Substitutions in an antibody Fv against an anti-sigma factor antagonist

The target, an anti-sigma factor antagonist from the Bacteroidota/Chlorobiota group: MHNPSVMSFSVEPLNAETVVIRVGKALDFRNAAEFKAICQEQVQNGVRNFILDFSETGILDSTGLGAIFSLYRQVSPRNGQVVFASVSRPVQVVVQLTRTYKVFRQFPTVEAAQEALQQT

The starting antibody Fv: VH: QVQLVQSGAEVKKPGSSVKVSCRASGGTFNYYLISWVRQAPGQGLEWMGGISLIFGTTHYAQKFQGRVTITADASTSTAYMELSSLRSEDTAVYYCARSLVIKIRGYVIKLHSLGYWGQGTLVTVSS VL: AIRMTQSPSSVSASVGDRVTITCRASQSASNLLAWYQQKPGKAPKLLIYSASSLQSGVPSRFSGSGSGTDFTLTISSLQPEDFATYYCQQLNNRKYTFGPGTKVDIK

In silico complex, binder last:
């Protein structure tokens, strides 16, 4: 059953290969399947770089993190990247405890992430 | 259903400033990007700048950097564009426009294409 | 700064004609390109977004194609209400530049 707040994912295309995904309030067991489906559609349309905006996000659980790793596995063979932007304190705790920072670069803003991806 | 209503025409002297308002109705104000576009008589369209309330950011075309200020008031669903140090070549119709947002299966795509436009505000700069 | 060109700058055409307007960006716009129609004294109207997607309420005689630097707007059978000026706009990487416009006049 979908929580209305978790249906607030948004996709902002930056260019042919890069999108910003605004996660909203949560990425967890309730909406991880939707996140995967959204990202899968973007990958099918040629997107390979994902900036995940966590600025409004208060909850990230293991199911949600698993969905992020699934996306990473989809884009890595195509030299794509998954990066985090504006990581909130609650999400930062999860990233530190799970050592997810070893896999995903973090940027203070979406604009900083966009600039870094364009230089590669 | 989306409507953008702009303030009325203005006549200004060189060296002064003008502030044009744009009231949005229909949909959630802070979810959209609001842009300002001008058109001098007989000329093409020129993007001036915009504001994203979701990211709390403004962005300006380099030509207008330093002279244009774009603000918004979410409580009244109104965006503003102020252009300072007016010259005669600033005589134009000034439009506000809202970005296109497409809903797909429980999520949204935020496009920057300008899906909805205000009626335009003529600003005449003459001595 | 991204420069946009449009060709032709104007065209005279008859009702029923196929009209093709091209837009070229000095840097890649990928597929993030829009087309607008503007009639005298009116605000522009969005026709095409994402290079080829038709905006709701726009007649199917309008179509867009292209990617990268070269884009085309086609009117398959020109109608009396289609006499207007047409603008492209590139939106790649949040850089919003309009083309100079193409005027479509009655022959």
């Amino acid at each position: 059953m979908h929580n209305p707040s978790v249906m607030s994912f948004s996709v902002e295309p930056l260019n042919a290969e890069t999108v910003v995904i605004r996660v909203g309030k949560a990425l967890d067991f309730r909406n991880a399947a939707e996140f995967k489906a959204i990202c899968q559609e973007q990958v099918q349309n040629g997107v390979r770089n994902f900036i995940l905006d966590f600025s409004e996000t208060g909850i990230l659980d293991s199911t949600g993190l698993g969905a992020i790793f699934s996306l990473y596995r989809q884009v890595s063979p195509r030299n794509g990247q998954v990066v985090f932007a504006s990581v909130s304190r609650p999400v930062q705790v999860v990233v530190q405890l799970t050592r997810t920072y070893k896999v995903f670069r973090q940027f203070p803003t979406v604009e900083a992430a966009q600039e870094a991806l364009q230089q590669t | 259903q989306v409507q953008l209503v702009q303030s009325g025409a203005e006549v200004k002297k060189p060296g002064s400033s003008v502030k044009v308002s744009c009231r949005a109705s229909g949909g959630t104000f802070n979810y959209y990007l609001i842009s300002w576009v001008r058109q001098a008589p007989g000329q093409g369209l020129e993007w001036m700048g915009g504001i994203s309330l979701i990211f709390g950011t403004t962005h300006y075309a380099q030509k207008f950097q330093g002279r244009v200020t774009i603000t918004a008031d979410a409580s009244t669903s109104t965006a503003y564009m102020e252009l300072s140090s007016l010259r005669s070549e600033d005589t134009a119709v000034y439009y506000c426009a809202r970005s296109l947002v497409i809903k797909i299966r429980g999520y949204v795509i935020k496009l920057h294409s300008l899906g909805y436009w205000g009626q335009g505000t003529l600003v005449t700069v003459s001595s | 700064a991204i420069r946009m060109t449009q060709s032709p700058s104007s065209v005279s055409a008859s009702v029923g004609d196929r009209v093709t307007i091209t837009c070229r960006a000095s840097q890649s716009a990928s597929n993030l390109l829009a087309w607008y129609q503007q009639k005298p004294g009116k605000a522009p109207k969005l026709l095409i977004y994402s290079a080829s997607s038709l905006q709701s309420g726009v007649p199917s005689r309008f179509s867009g194609s292209g990617s990268g630097t070269d884009f085309t707007l086609t009117i398959s059978s020109l109608q009396p209400e289609d006499f207007a000026t047409y603008y492209c706009q590139q939106l790649n990487n949040r850089k919003y530049t309009f083309g100079p416009g193409t005027k479509v006049d009655i022959k």

Antibody residues carry the prefix H: for the heavy chain or L: for the light chain, and target residues have no prefix. Numbering runs sequentially along each chain shown and follows no antibody scheme. Every structure and every change in binding described here comes from computational prediction, with nothing measured at the bench.

The site centres on a target strand running from F9 to N15. In the starting model, CDR-H3 lies alongside it, with H:V108 and H:K110 making backbone hydrogen bonds, while H:Y107 reaches a helix bearing I38 and E41. The light chain meets the far end of the strand and a second helical patch around E111 and Q118. CDR-H2 sits near R22. Each mutant is made from the current lead, initially the starting design, and compared with it.

1. The substitution is F to Y at position H:55, in CDR-H2, and the mutant is expected to be a stronger binder. The phenylalanine only grazes E12, D53 and V110. Tyrosine hydrogen bonds to D53 and packs against D53, V110 and E111. Nearby, H:T57 gains a hydrogen bond to E111, while L:R94 gains one to Q114 and loses its packing on L14. A ring tipped with a hydroxyl plausibly suits this acidic surface better than a purely hydrophobic one. This mutant becomes the current lead.

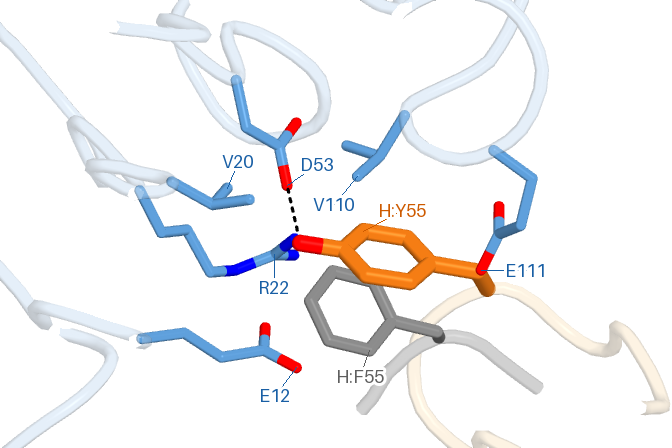
F to Y at H:55 near target E12, D53, V110 and E111, with the old side chain in gray, the new one in orange and target residues in blue. Only one of the repeated predictions is pictured each time, with dashes for its possible hydrogen bonds; the text goes by what most predictions agree on, which may be fewer bonds.

2. This mutant pairs H to K at position H:59 with L to S at position L:32. Predicted affinity is much lower. H:H59 has only a marginal contact with E111, and lysine finds no steady partner despite the acid nearby. In CDR-L1, leucine packs on N15, whereas the small, polar serine makes no lasting contact. H:I54 also leaves R22, and H:T57 leaves E111. Lost leucine packing is a reasonable suspect, but the two substitutions cannot be separated. The lead is unchanged.

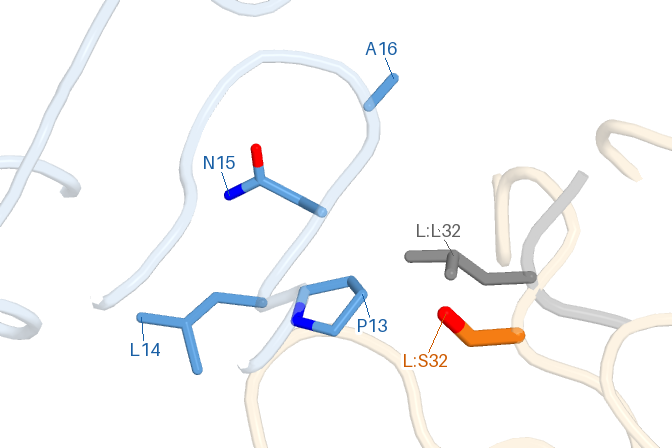
L to S at L:32, beside target P13, L14, N15 and A16.

3. Two light-chain substitutions come next, S to I at position L:30 and R to E at position L:94. They are predicted to diminish binding sharply. In the lead, L:S30 rests on A16, and L:R94 in CDR-L3 forms a salt bridge with E12 and a hydrogen bond to Q114. The mutant has no reliable pose, so its contacts cannot be read. Placing a glutamate near E12 and E111 could cause repulsion, although the bulkier isoleucine may contribute too. Neither is kept.

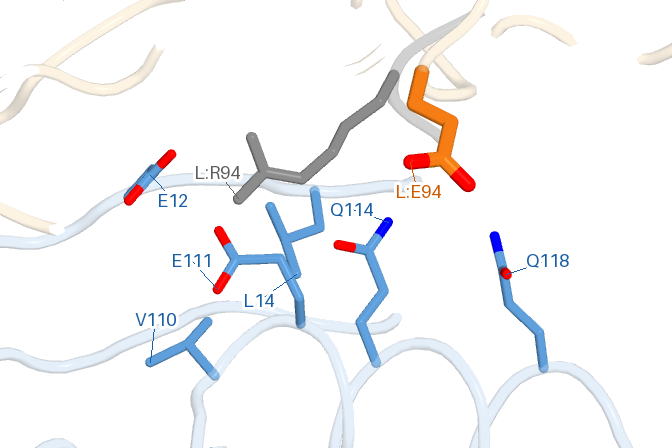
R to E at L:94, overlaid on the lead's pose, with target E12, L14, E111 and Q114.

4. With Y to F at position H:31 and R to V at position L:94, predicted affinity is about the same. In CDR-H1, the tyrosine's packing on S5 gives way to a faint phenylalanine contact with S10. Valine gives up the arginine's salt bridge and hydrogen bond, merely brushing Q114. L:N93 loses its backbone pairing with L14, while L:N92 gains a hydrogen bond to the A16 backbone. This lead apparently tolerates a neutral residue at L:94, at least in this pairing. It stays the lead.

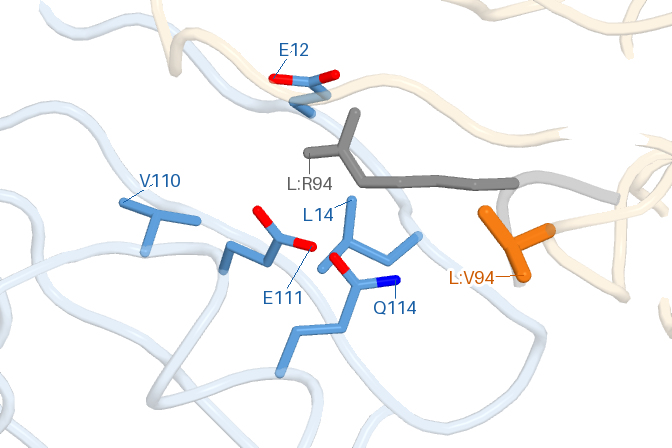
R to V at L:94, with target E12, L14, E111 and Q114.

5. Here S to Y at position H:52 accompanies K to L at position H:110, and the predicted effect is strongly negative. In the lead, the serine scarcely reaches E111, while the lysine packs on S10 and E12 and pairs its backbone with V11. The mutant cannot be placed with confidence. Leucine can still make backbone hydrogen bonds, but it lacks the reach and charge that suit a neighbour of E12. A large ring at H:52 might also crowd the interface. Both are dropped.

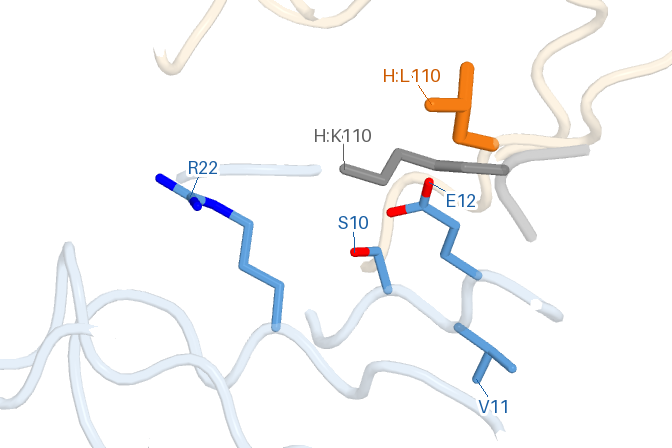
K to L at H:110, overlaid on the lead's pose, with target S10, V11, E12 and R22.

6. The substitutions are H to G at position H:112 and N to Y at position L:92. This mutant is expected to be a weaker binder. The histidine packs on E12 and hydrogen bonds to it, and glycine, having no side chain, does neither. Tyrosine at L:92 packs on N15 just as asparagine does. H:T57 also loses its hold on E111. The missing histidine, perhaps with added flexibility in CDR-H3, is the likelier cause, though it is not tested alone. The lead stands.

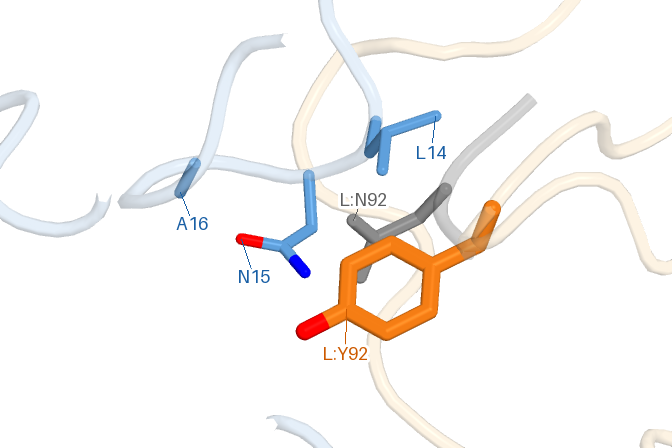
N to Y at L:92, beside target L14, N15 and A16.

7. Combining T to V at position H:57 with V to I at position H:108 leaves predicted binding essentially unchanged. Valine resembles threonine in shape and still packs on E111, but it cannot make the hydroxyl's hydrogen bond, which suggests that bond is worth little. Isoleucine preserves the packing on S10 and the backbone bonds to F9 and V11. Both valine and isoleucine are beta-branched and favor strand conformations, which probably explains the easy exchange at H:108. Neither substitution is carried forward.

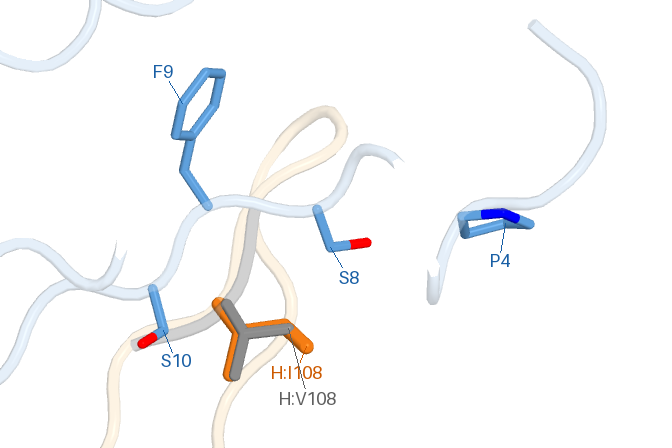
V to I at H:108, with target P4, S8, F9 and S10.

8. A single substitution, R to Q at position L:94, has a roughly neutral predicted effect. Glutamine loses the salt bridge to E12 and the hydrogen bond to Q114, making only glancing contact with L14 and Q114. L:N93 also loses its hydrogen bond to Q118. As with the valine in mutant 4, the positive charge seems dispensable in this lead, perhaps because an exposed salt bridge competes with water. The lead keeps its arginine.

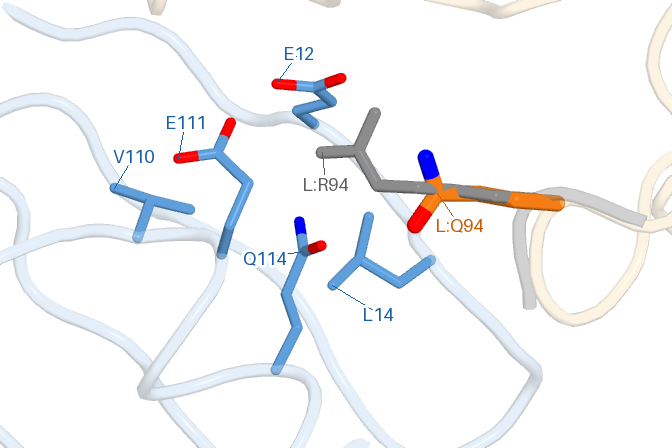
R to Q at L:94, with target E12, L14, E111 and Q114.

9. In CDR-H2, S to I at position H:52 together with T to Y at position H:57 is predicted to boost binding. Neither new side chain touches the target steadily, and threonine's hydrogen bond to E111 disappears, so the local contacts do not explain the gain. The wider interface shifts: H:Y55 loses its bond to D53 and packs on E56, L:L32 packs on P13, and the L:N93 backbone bonds to Q114. H:I54 leaves R22 and H:K110 leaves E12. The larger residues may reshape the loop and reseat the antibody. This becomes the current lead, with both substitutions.

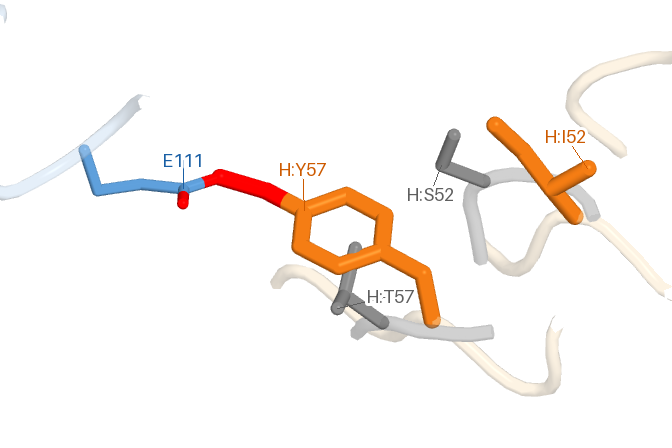
T to Y at H:57 and S to I at H:52 near target E111, with the previous binder overlaid on the new pose.

10. For Y to N at position H:107, in CDR-H3, predicted affinity is lower. The tyrosine ring packs against F9, V11 and I38 while its hydroxyl bonds to E41. Asparagine retains contact with I38 and makes hydrogen bonds to E34 and the F9 backbone, and H:R105 gains a salt bridge to E41. H:L111, however, loses its packing on P13. The new polar contacts apparently cannot replace a ring covering the hydrophobic patch between strand and helix. Tyrosine is retained.

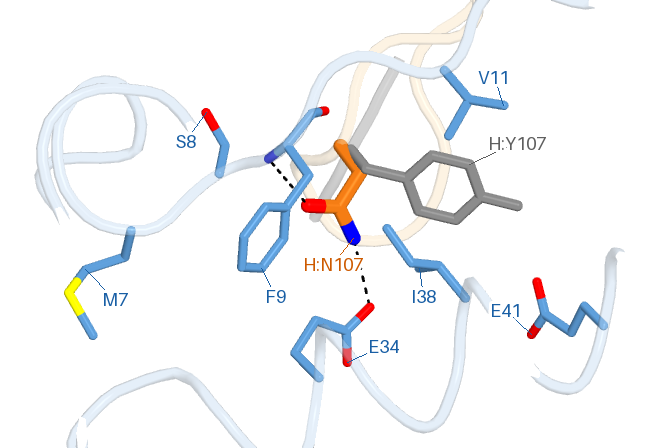
Y to N at H:107, with target F9, V11, E34, I38 and E41.

11. This mutant carries Y to N at position H:55 and L to A at position L:32, and the predicted effect is negative. Tyrosine's packing on E56 is lost, as is leucine's on P13 and L14, and neither smaller residue holds a contact. H:Y31 picks up R22 without making up the difference. The result echoes mutant 2, which also shortens L:32, but both times a second substitution could be responsible. The lead remains.

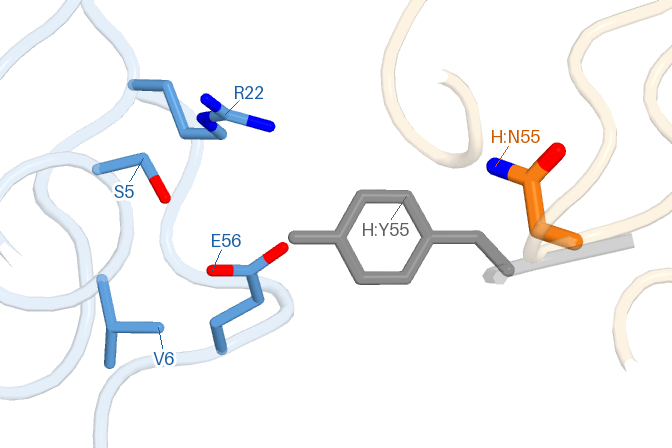
Y to N at H:55, with target S5, V6, R22 and E56.

12. R to Q at position L:94 is now made in the lead from mutant 9, and it is expected to give a far weaker binder. In this lead, arginine forms salt bridges with both E12 and E111 and packs on L14. Glutamine keeps only the packing. H:I109 and L:L32 also lose P13, and H:Y55 loses E56. Compare mutant 8, where the same substitution is neutral. The CDR-H2 changes seem to have produced a pose that relies on arginine between the two glutamates, so tolerance in one background need not carry over to another. Arginine stays.

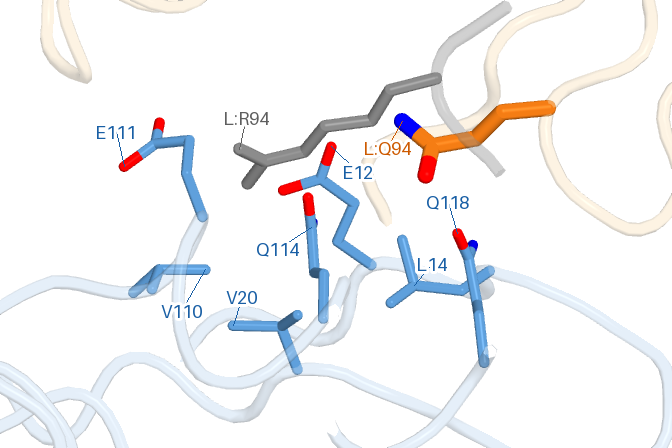
R to Q at L:94, with target E12, L14, V110, E111 and Q114.

13. Making Y to F at position H:31 alongside Y to N at position H:107 is predicted to diminish binding greatly. No dependable pose emerges. H:Y31 has no steady target contact in the lead, while H:Y107 covers F9, V11 and I38 and bonds to E41. Mutant 10 shows that the asparagine alone is unfavorable, but the lead's contacts do not explain why adding phenylalanine deepens the loss. Neither is adopted.

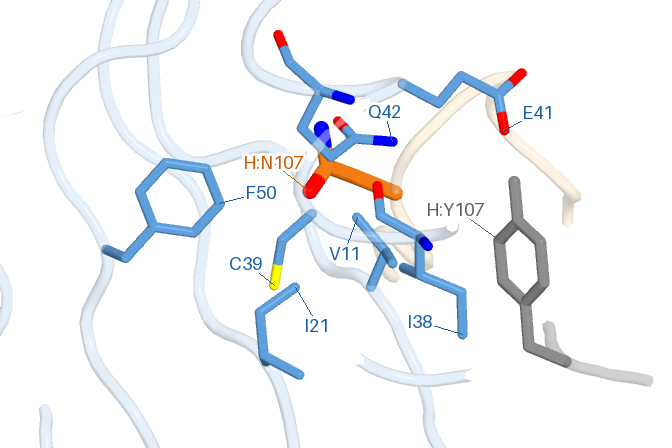
Y to N at H:107, overlaid on the lead's pose, with target V11, I38 and E41.

14. Within CDR-H3, G to S at position H:106 is combined with K to R at position H:110. The predicted effect is positive. Glycine barely reaches S8 and E34, whereas serine hydrogen bonds to E34. Lysine packs on S10 but sits close to the like-charged R22. Arginine keeps that packing and the backbone pairing with V11, and adds a hydrogen bond to S10 and packing on E12. Both new side chains offer hydrogen-bond donors to nearby acceptors, so either or both may account for the gain. This mutant becomes the current lead.

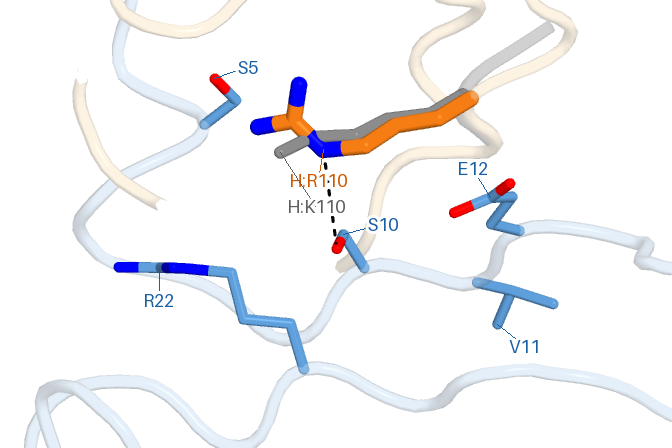
K to R at H:110, with target S10, V11, E12 and R22.

Mutant 14 is the best design overall, with a confidently modelled interface and much higher predicted affinity than the start. It carries S to I at H:52, F to Y at H:55, T to Y at H:57, G to S at H:106 and K to R at H:110, with the light chain unchanged. In its model, H:Y55 packs on R22 and H:Y57 on E111.

The final design: VH: QVQLVQSGAEVKKPGSSVKVSCRASGGTFNYYLISWVRQAPGQGLEWMGGIILIYGYTHYAQKFQGRVTITADASTSTAYMELSSLRSEDTAVYYCARSLVIKIRSYVIRLHSLGYWGQGTLVTVSS VL: AIRMTQSPSSVSASVGDRVTITCRASQSASNLLAWYQQKPGKAPKLLIYSASSLQSGVPSRFSGSGSGTDFTLTISSLQPEDFATYYCQQLNNRKYTFGPGTKVDIK

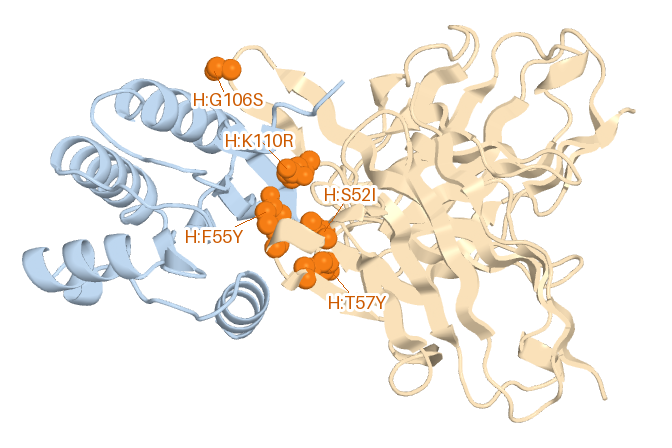
The whole final complex, with the target in pale blue, the binder in pale orange and the side chains that differ from the start as orange spheres.

For this target, the predictions favor a CDR-H3 that pairs its backbone with F9 and V11 through H:108 and H:110. Valine or isoleucine fits H:108, and tyrosine at H:107 suits the hydrophobic patch of F9, V11 and I38 while reaching E41. Hydrophobic residues at H:109, H:111 and L:32 cover P13, and L:N93 holds L14, N15, Q114 and Q118 through hydrogen bonds.

Around the target's acidic residues, the predictions favor donors and positive charge: arginine at L:94 between E12 and E111, histidine at H:112 beside E12, and serine at H:106 together with arginine at H:110. In CDR-H2 they favor tyrosine at H:55, and isoleucine at H:52 paired with tyrosine at H:57. The clearest things to avoid are trading the H:107 ring for asparagine and removing the L:94 charge once it bridges both glutamates. On weaker evidence from paired substitutions, the predictions also disfavor an acid at L:94, leucine at H:110, tyrosine at H:52, and smaller residues at L:32, H:55 or H:112.